# Designing a minibinder against a Medicago truncatula invertase/pectin methylesterase inhibitor

The target is a plant invertase/pectin methylesterase inhibitor protein from Medicago truncatula.

Target sequence: MTPSSYLSLFLTISVIFFSHAIPAKSSPKLYQSVCKESRHKDFEQRCLKTLEAYPQITSTEDYLTFSRLYLKIVAIKNAGKAQHQVKEMKNKYPSSGVIKYCAESYSGAVNELKDAFSEEDPDLIIMSVQYAYYAIGACEHVLAQEKSVNTSSIYALNNEIMFLSDIACIASRHV

Starting binder sequence: MTLQERFRKLLRRLDELMDRIAPFPVGPYPQADKEDYSAKEMEKFIRFFDAYPDVFDEDLREDYREFVEEL

Computed backbone of the complex, before any changes:
């Protein structure tokens, strides 16, 4: 009985010790660091939820690889969908100068994100994603002057695309 | 003022303007701290400025005109 009791105790202690050994993997993954870099708490949670849908992105270990995959899979695709929706609104309200302006802003934002994806110079990558953000900002600026009934959907698209572009901006400044 | 100094000033003023417009306070970081800017960087800025003229005030548009005239 005594030798069996010591063996059981050693096995129990060893299992407990190994179970409490925290691997060095407690260091933040790259995408978690990107999402934490924002000062806004609601940004971090929204950013994590967005990126965690894409294992190819969350597994990346360098900012250039992260930025290019994120641009291709998430930012360009969603900006293109938003561009199409604003173009449909322009077709519905062809006399609205504000909606026409925003359609041009979205075309510009998509082109800037595509430029960032194709660019090799880090300074031009960050400038391109920054100007995608600024293109949507220009739309937001002129919307403030418009009282029409249907601009609320453009405000929602602006929020989404500025959020997605900001993730790219955060990652690209480390490239 | 040199061409590089004029461009840096324009970039800083664009960033300040866009910070007031942005719905998030965690927007893009400005590129205004570099010592030397490439022709491609200036081209990208020019295309942006020409695309969205209604956003800019008259002082910024005047500084932009002076910059373009020195290219």
């Amino acid at each position: 009985m005594t030798p069996s009791s010591y063996l059981s105790l050693f096995l129990t202690i060893s299992v407990i010790f190994f179970s409490h050994a925290i691997p060095a993997k407690s260091s933040p993954k790259l995408y978690q660091s990107v999402c934490k870099e924002s000062r806004h708490k609601d940004f971090e949670q929204r950013c994590l939820k967005t990126l965690e849908a894409y294992p190819q992105i969350t597994s990346t270990e360098d900012y250039l690889t992260f930025s290019r995959l994120y641009l291709k899979i998430v930012a360009i695709k969603n900006a293109g969908k938003a561009q199409h929706q604003v173009k449909e609104m322009k077709n519905k309200y062809p006399s609205s100068g504000v909606i026409k302006y925003c359609a041009e802003s979205y075309s510009g934002a998509v082109n800037e994100l595509k430029d960032a994806f194709s660019e090799e110079d880090p300074d031009l990558i960050i400038m391109s994603v920054q100007y995608a953000y600024y293109a949507i900002g220009a739309c937001e600026h002129v919307l403030a002057q418009e009282k029409s009934v249907n601009t609320s959907s453009i405000y929602a698209l602006n929020n989404e695309i500025m959020f997605l572009s900001d993730i790219a901006c955060i990652a690209s400044r480390h490239v | 003022m040199t061409l590089q100094e004029r461009f840096r000033k324009l970039l800083r003023r664009l960033d300040e303007l866009m910070d007031r417009i942005a719905p998030f306070p965690v927007g893009p970081y400005p590129q205004a701290d570099k010592e030397d800017y490439s022709a491609k960087e200036m081209e990208k800025f020019i295309r942006f400025f020409d695309a969205y003229p209604d956003v800019f005030d008259e002082d910024l548009r005047e500084d932009y005109r002076e910059f373009v005239e020195e290219l």

All structures and effects described here are predictions from a structural model, and none has been verified by experiment.

## 1. Mutant Asp15Met/Met18Lys

Both changes were in the binder's first helix, where Asp15 hydrogen-bonded to target Tyr134 and Met18 lay against the same residue. The predicted effect was negative, and the starting design remained the running best. Met15 only grazed Tyr134, while Lys18 kept contact with it. Placing a charge against this aromatic surface may have been costly, but neither change was tested alone.

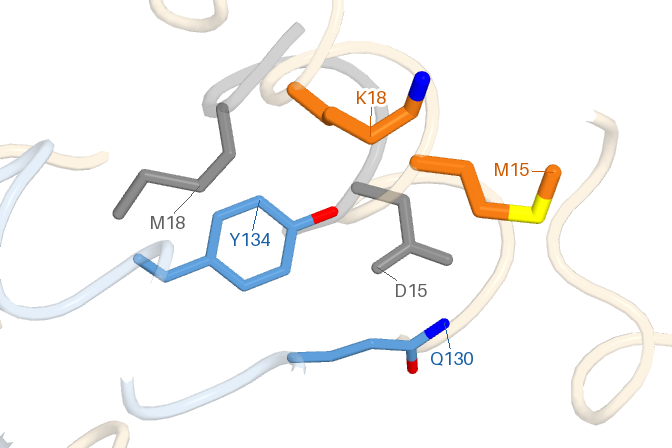
Asp15Met/Met18Lys beside target Gln130 and Tyr134, with old side chains in gray, new ones in orange and target residues in blue. Each close-up shows one of several predicted models, with close polar atoms joined by dashes; the discussion ignores those that don't recur across predictions.

## 2. Mutant Phe7Leu/Val55Glu

Binder Phe7, in the first helix, brushed target Met127, and loop residue Val55 sat against target Ala138 and His141. This pair had a negative predicted effect and was dropped. Leu7 made no lasting contact, while Glu55 hydrogen-bonded to target Tyr101 and His141. Binder Leu14, Lys34 and Glu41 also lost contacts. The new bonds may not have repaid the cost of partly burying a carboxylate, though Leu7 could also be responsible.

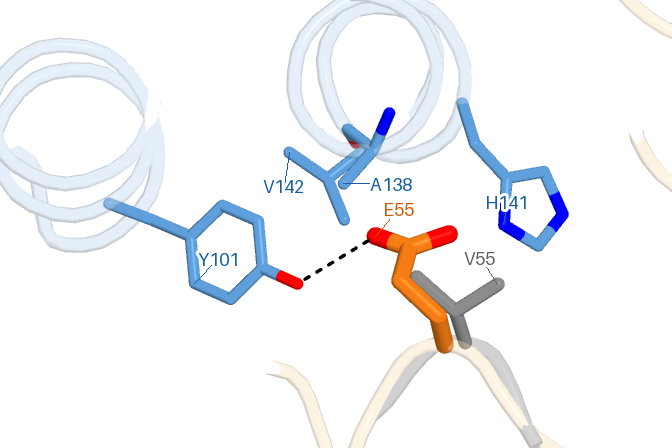
Val55Glu with target Tyr101, Ala138, His141 and Val142.

## 3. Mutant Asp15Met/Lys44Glu

The change at Asp15, the hydrogen-bond partner of target Tyr134, was combined with a charge reversal in the second helix. There, Lys44 formed salt bridges with target Glu112 and Asp115, hydrogen-bonded to Ser128 and lay along Met127 and Tyr131. The predicted effect was negative, so neither change was kept. Met15 rested on Tyr134, but Glu44 lost the lysine's interactions and put a negative charge near Glu112 and Asp115. Repulsion is the likeliest explanation, although the pairing prevents firm attribution.

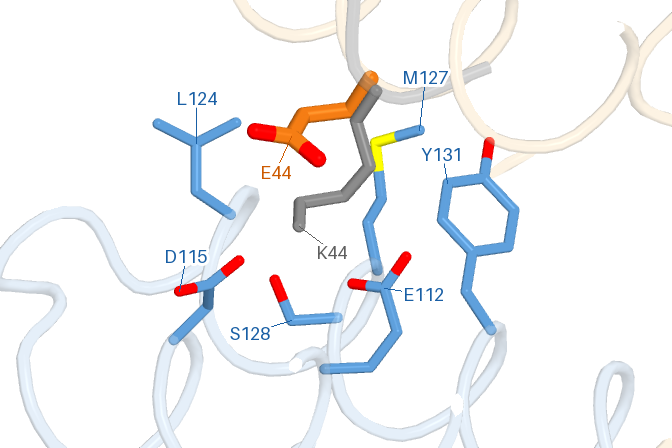
Lys44Glu among target Glu112, Asp115, Met127, Ser128 and Tyr131.

## 4. Mutant Tyr37Asn

Binder Tyr37 lay in a loop and had no regular partner on the target. Replacing it was predicted to be neutral, and the running best stood. Asn37 also stayed clear of the target, which probably explains the tolerance.

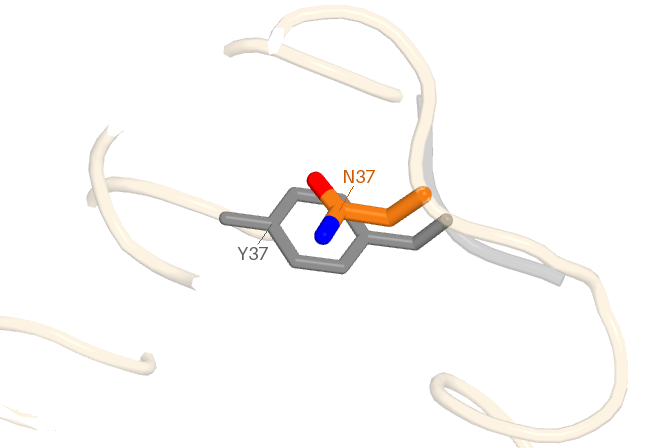
Tyr37Asn, with no target residue near enough to be drawn.

## 5. Mutant Pro28Ile/Val55Trp

Two binder loop residues changed: Pro28, which skimmed target Gln130, and Val55, which contacted Ala138 and His141. The mutant was set aside after a negative predicted effect. Ile28 made only glancing contacts. Trp55 additionally reached target Tyr134, but binder Phe48 lost target Ala135 and binder Asp54 lost target Tyr101. The bulky indole may have displaced its neighbors, though losing the proline could also have mattered.

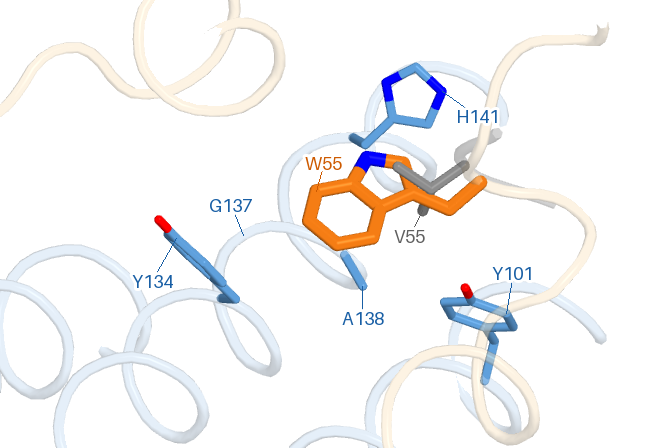
Val55Trp with target Tyr101, Tyr134, Ala138 and His141.

## 6. Mutant Leu14Gln

Leu14, in the binder's first helix, rested on target Tyr131 and Tyr134. The predicted effect was neutral, and leucine was retained. Gln14 touched both tyrosines and added a hydrogen bond to Tyr131, while binder Phe45 lost contact with that residue. The gain and loss may have roughly canceled.

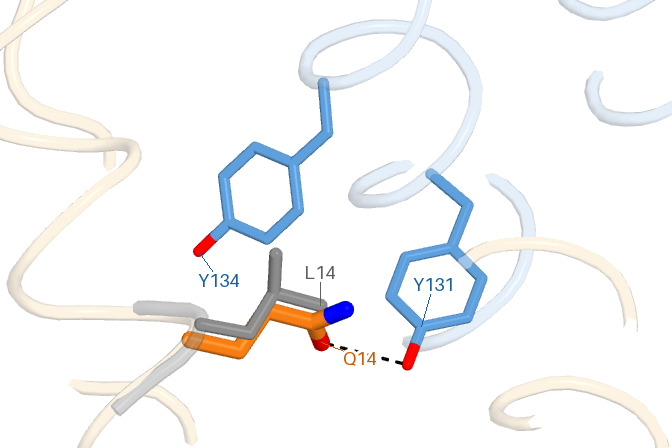
Leu14Gln against target Tyr131 and Tyr134.

## 7. Mutant Phe24Ser/Glu41Met

Binder loop residue Phe24 lay on target Met162 and Phe163. Glu41, in the second helix, contacted target Leu124 and Met127 and sat close to the like-charged Asp123. Together the changes had a positive predicted effect, and this mutant became the running best.

Ser24 touched target Tyr133 and hydrogen-bonded to Asp166, and the backbone of binder residues 22 to 24 formed hydrogen bonds with Tyr133. Met41 fitted against target Asp123, Leu124 and Met127. Removing the phenyl ring may have let the loop settle, while methionine probably relieved repulsion and suited the nonpolar patch. Neither change can take the credit alone.

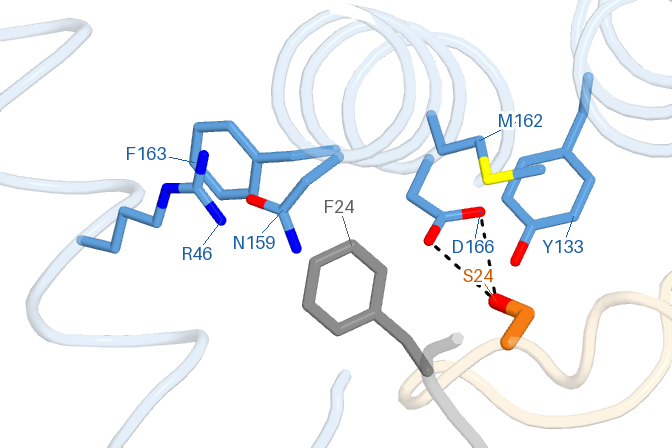
Phe24Ser with target Tyr133, Met162, Phe163 and Asp166.

## 8. Mutant Ser24Gly

The newly installed binder Ser24 hydrogen-bonded to target Tyr133 and Asp166. Removing its side chain had a neutral predicted effect, so serine stayed. The Gly24 backbone bonded to target Arg39 and His40 instead, and binder Asp19 gained a salt bridge with Arg39. The loop apparently had another, comparable arrangement, suggesting that the serine hydroxyl was not essential.

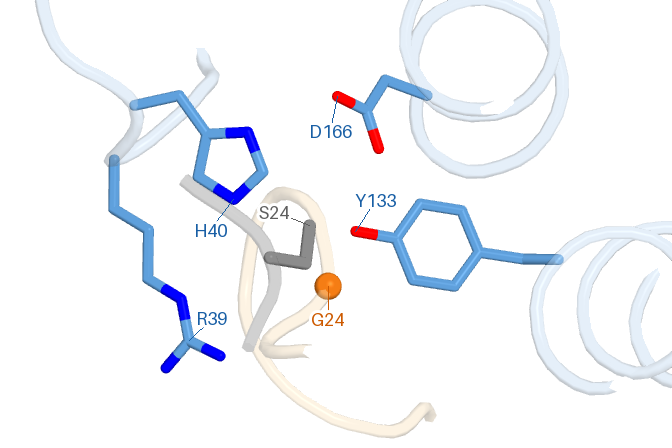
Ser24Gly with target Arg39, His40, Tyr133 and Asp166.

## 9. Mutant Phe45Tyr

Phe45, in the binder's second helix, leaned on target Tyr131. The predicted effect of adding a hydroxyl was negligible, and the change was not adopted. Tyr45 made only light contact with target Met127 and Tyr131, so close packing here seemed to matter little.

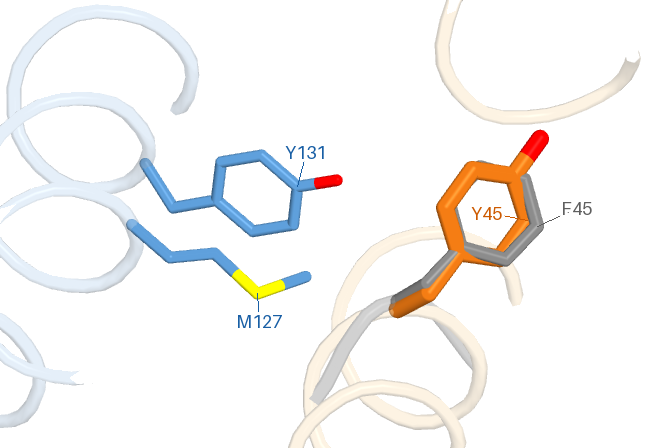
Phe45Tyr near target Met127 and Tyr131.

## 10. Mutant Lys44Thr/Phe48His

Both changes fell in the binder's second helix. Lys44 paired with target Glu112 and Asp115 and bonded to Ser128, while Phe48 nestled against target Tyr131, Tyr134 and Ala135. Here the predicted effect was strongly negative, and the mutant was discarded.

Thr44 still touched Met127 and Tyr131 but made neither the salt bridges nor the hydrogen bond. His48 kept the tyrosines and lost Ala135. Weakening a charged anchor and a hydrophobic one together probably explains the large drop, which a new salt bridge from binder Arg47 to target Glu112 did not offset.

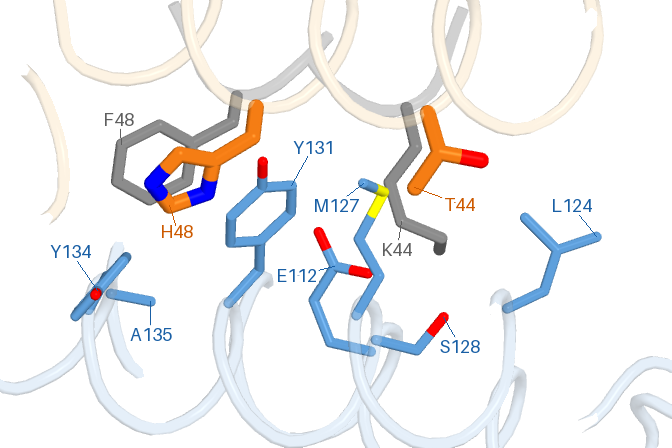
Lys44Thr/Phe48His with target Glu112, Ser128, Tyr131, Tyr134 and Ala135.

## 11. Mutant Phe48Arg

Binder Phe48, seated against target Tyr131, Tyr134 and Ala135, was now changed alone. A negative predicted effect left the running best in place. Arg48 formed a salt bridge with target Glu112 and kept Tyr131, but left Tyr134 and Ala135. Binder Tyr52 also shifted off target Tyr101 and Ser105. As the histidine had hinted, this site seems to need a nonpolar ring more than a polar interaction.

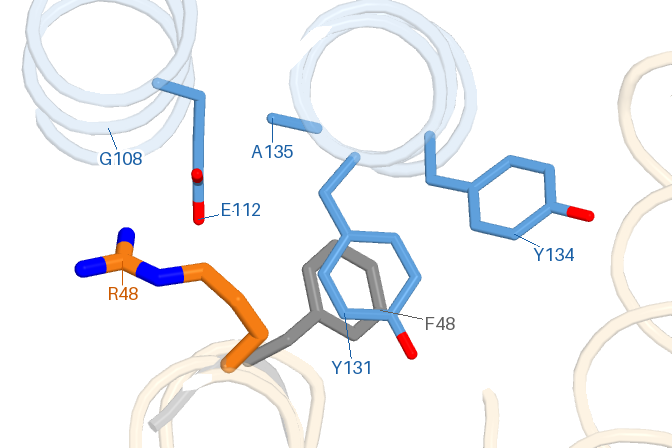
Phe48Arg with target Glu112, Tyr131, Tyr134 and Ala135.

## 12. Mutant Asp15Ser

Binder Asp15 still held its hydrogen bond to target Tyr134. With serine, the predicted effect was neutral, and aspartate was kept. Ser15 lost the bond and scarcely reached the tyrosine. The bond therefore appeared dispensable, which suggests that losing it did not by itself explain mutants 1 and 3.

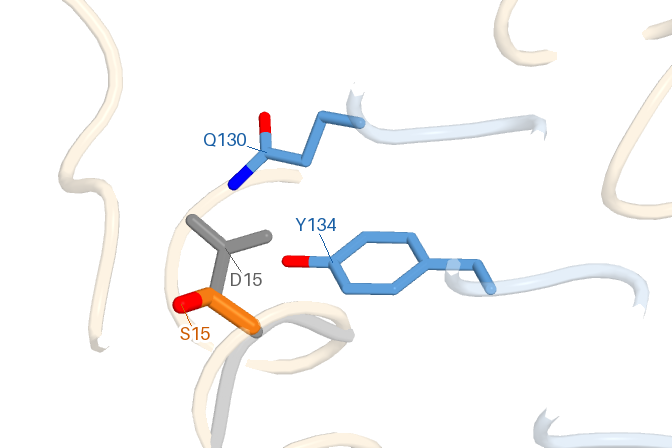
Asp15Ser near target Gln130 and Tyr134.

## 13. Mutant Gln31Ile

In the running best, binder loop residue Gln31 made no consistent contact with the target. The predicted effect was positive, and isoleucine was carried forward in a new running best.

Ile31 settled on target Met127. Nearby, binder Tyr29 gained contact with target Ile126 and the backbone of binder Gly27 bonded to target Arg173, although binder Lys40 lost a salt bridge with target Glu119. The branched, nonpolar side chain probably covered the methionine and helped to steady the loop.

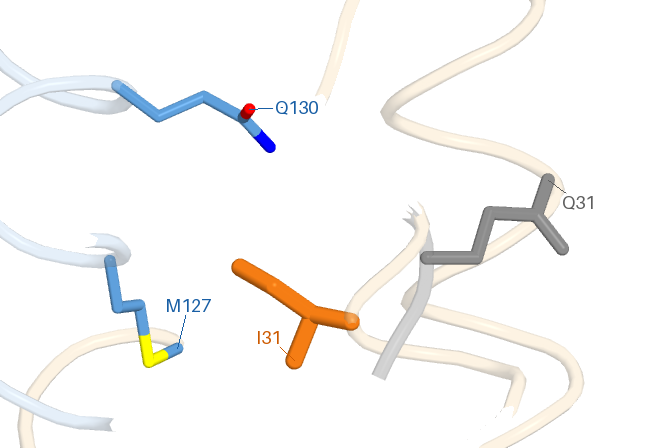
Gln31Ile with target Met127 and Gln130.

## 14. Mutant Leu14Ile/Arg47Lys

Binder Leu14 contacted target Tyr131 and Tyr134, and Arg47, in the second helix, formed a salt bridge with target Asp115. These conservative changes had a neutral predicted effect and were not kept. Ile14 retained only Tyr134, Lys47 had no stable partner, and binder Phe48 lost target Ala135. The contacts do not explain why these losses were tolerated.

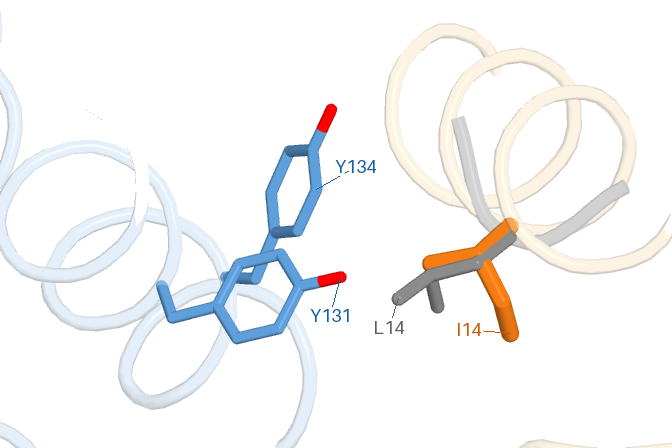
Leu14Ile beside target Tyr131 and Tyr134.

## 15. Mutant Pro28Leu

Binder loop residue Pro28 lightly touched target Gln130, Tyr134 and Arg173. Leucine proved neutral in its predicted effect, so proline remained. Leu28 sat more firmly on Gln130 and Tyr134, perhaps gaining only enough to offset the lost rigidity. This tolerance points toward Trp55 as the problem in mutant 5, without proving it.

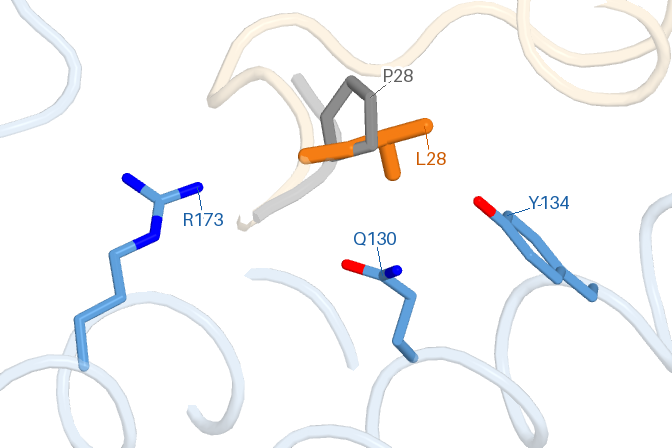
Pro28Leu with target Gln130, Tyr134 and Arg173.

## 16. Mutant Asp15Glu

This change lengthened binder Asp15, the hydrogen-bond partner of target Tyr134, while preserving its charge. The predicted effect was neutral, leaving the running best unchanged. Glu15 lost the bond and merely brushed target Gln130 and Tyr134. As with serine, the bond appeared to contribute little.

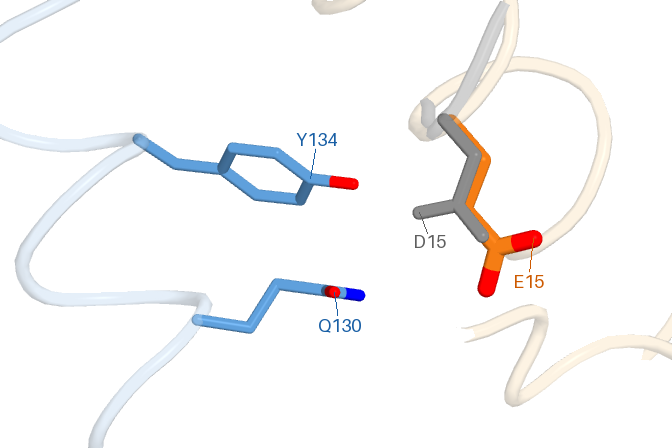
Asp15Glu near target Gln130 and Tyr134.

## The best design and what the target wants

The best design was mutant 13, carrying Phe24Ser/Gln31Ile/Glu41Met. It was predicted to improve on the start, and its interface was modeled with confidence.

Final binder sequence: MTLQERFRKLLRRLDELMDRIAPSPVGPYPIADKEDYSAKMMEKFIRFFDAYPDVFDEDLREDYREFVEEL

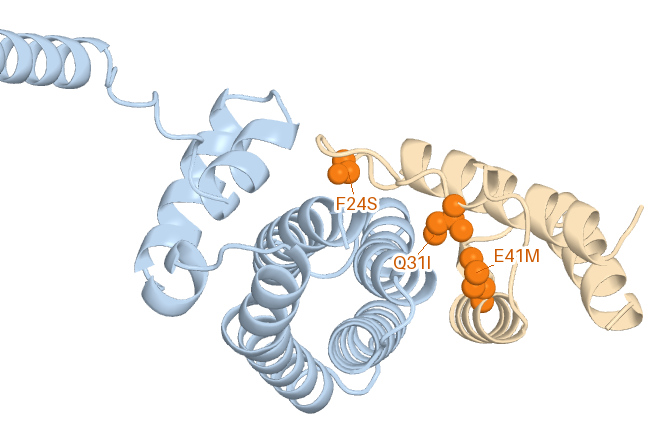
The final complex, with the target in pale blue, the binder in pale orange and the side chains changed from the start as orange spheres.

The predictions favor an interface anchored by the binder's second helix. Position 44 appears to need a long, positive side chain that reaches target Glu112 and Asp115, although lysine was only replaced alongside other changes. Position 48 favors a nonpolar aromatic ring against target Tyr131, Tyr134 and Ala135.

Around target Leu124 and Met127, the predictions favor hydrophobic side chains: isoleucine at binder position 31 and, less certainly, methionine at 41. A small residue at binder position 24 suits a loop that runs close to target Tyr133. Met18, against target Tyr134, and the compact Val55, against target Ala138 and His141, are best retained, though that evidence comes from paired changes. Binder positions 14, 15, 28, 37, 45 and 47 each tolerated at least one substitution.

The predictions argue against acidic residues facing target Glu112, Asp115 or Asp123, polar replacements for binder Phe48, and charged or bulky residues at binder position 55. New hydrogen bonds and salt bridges did not reliably help, particularly when they came at the expense of nonpolar contact.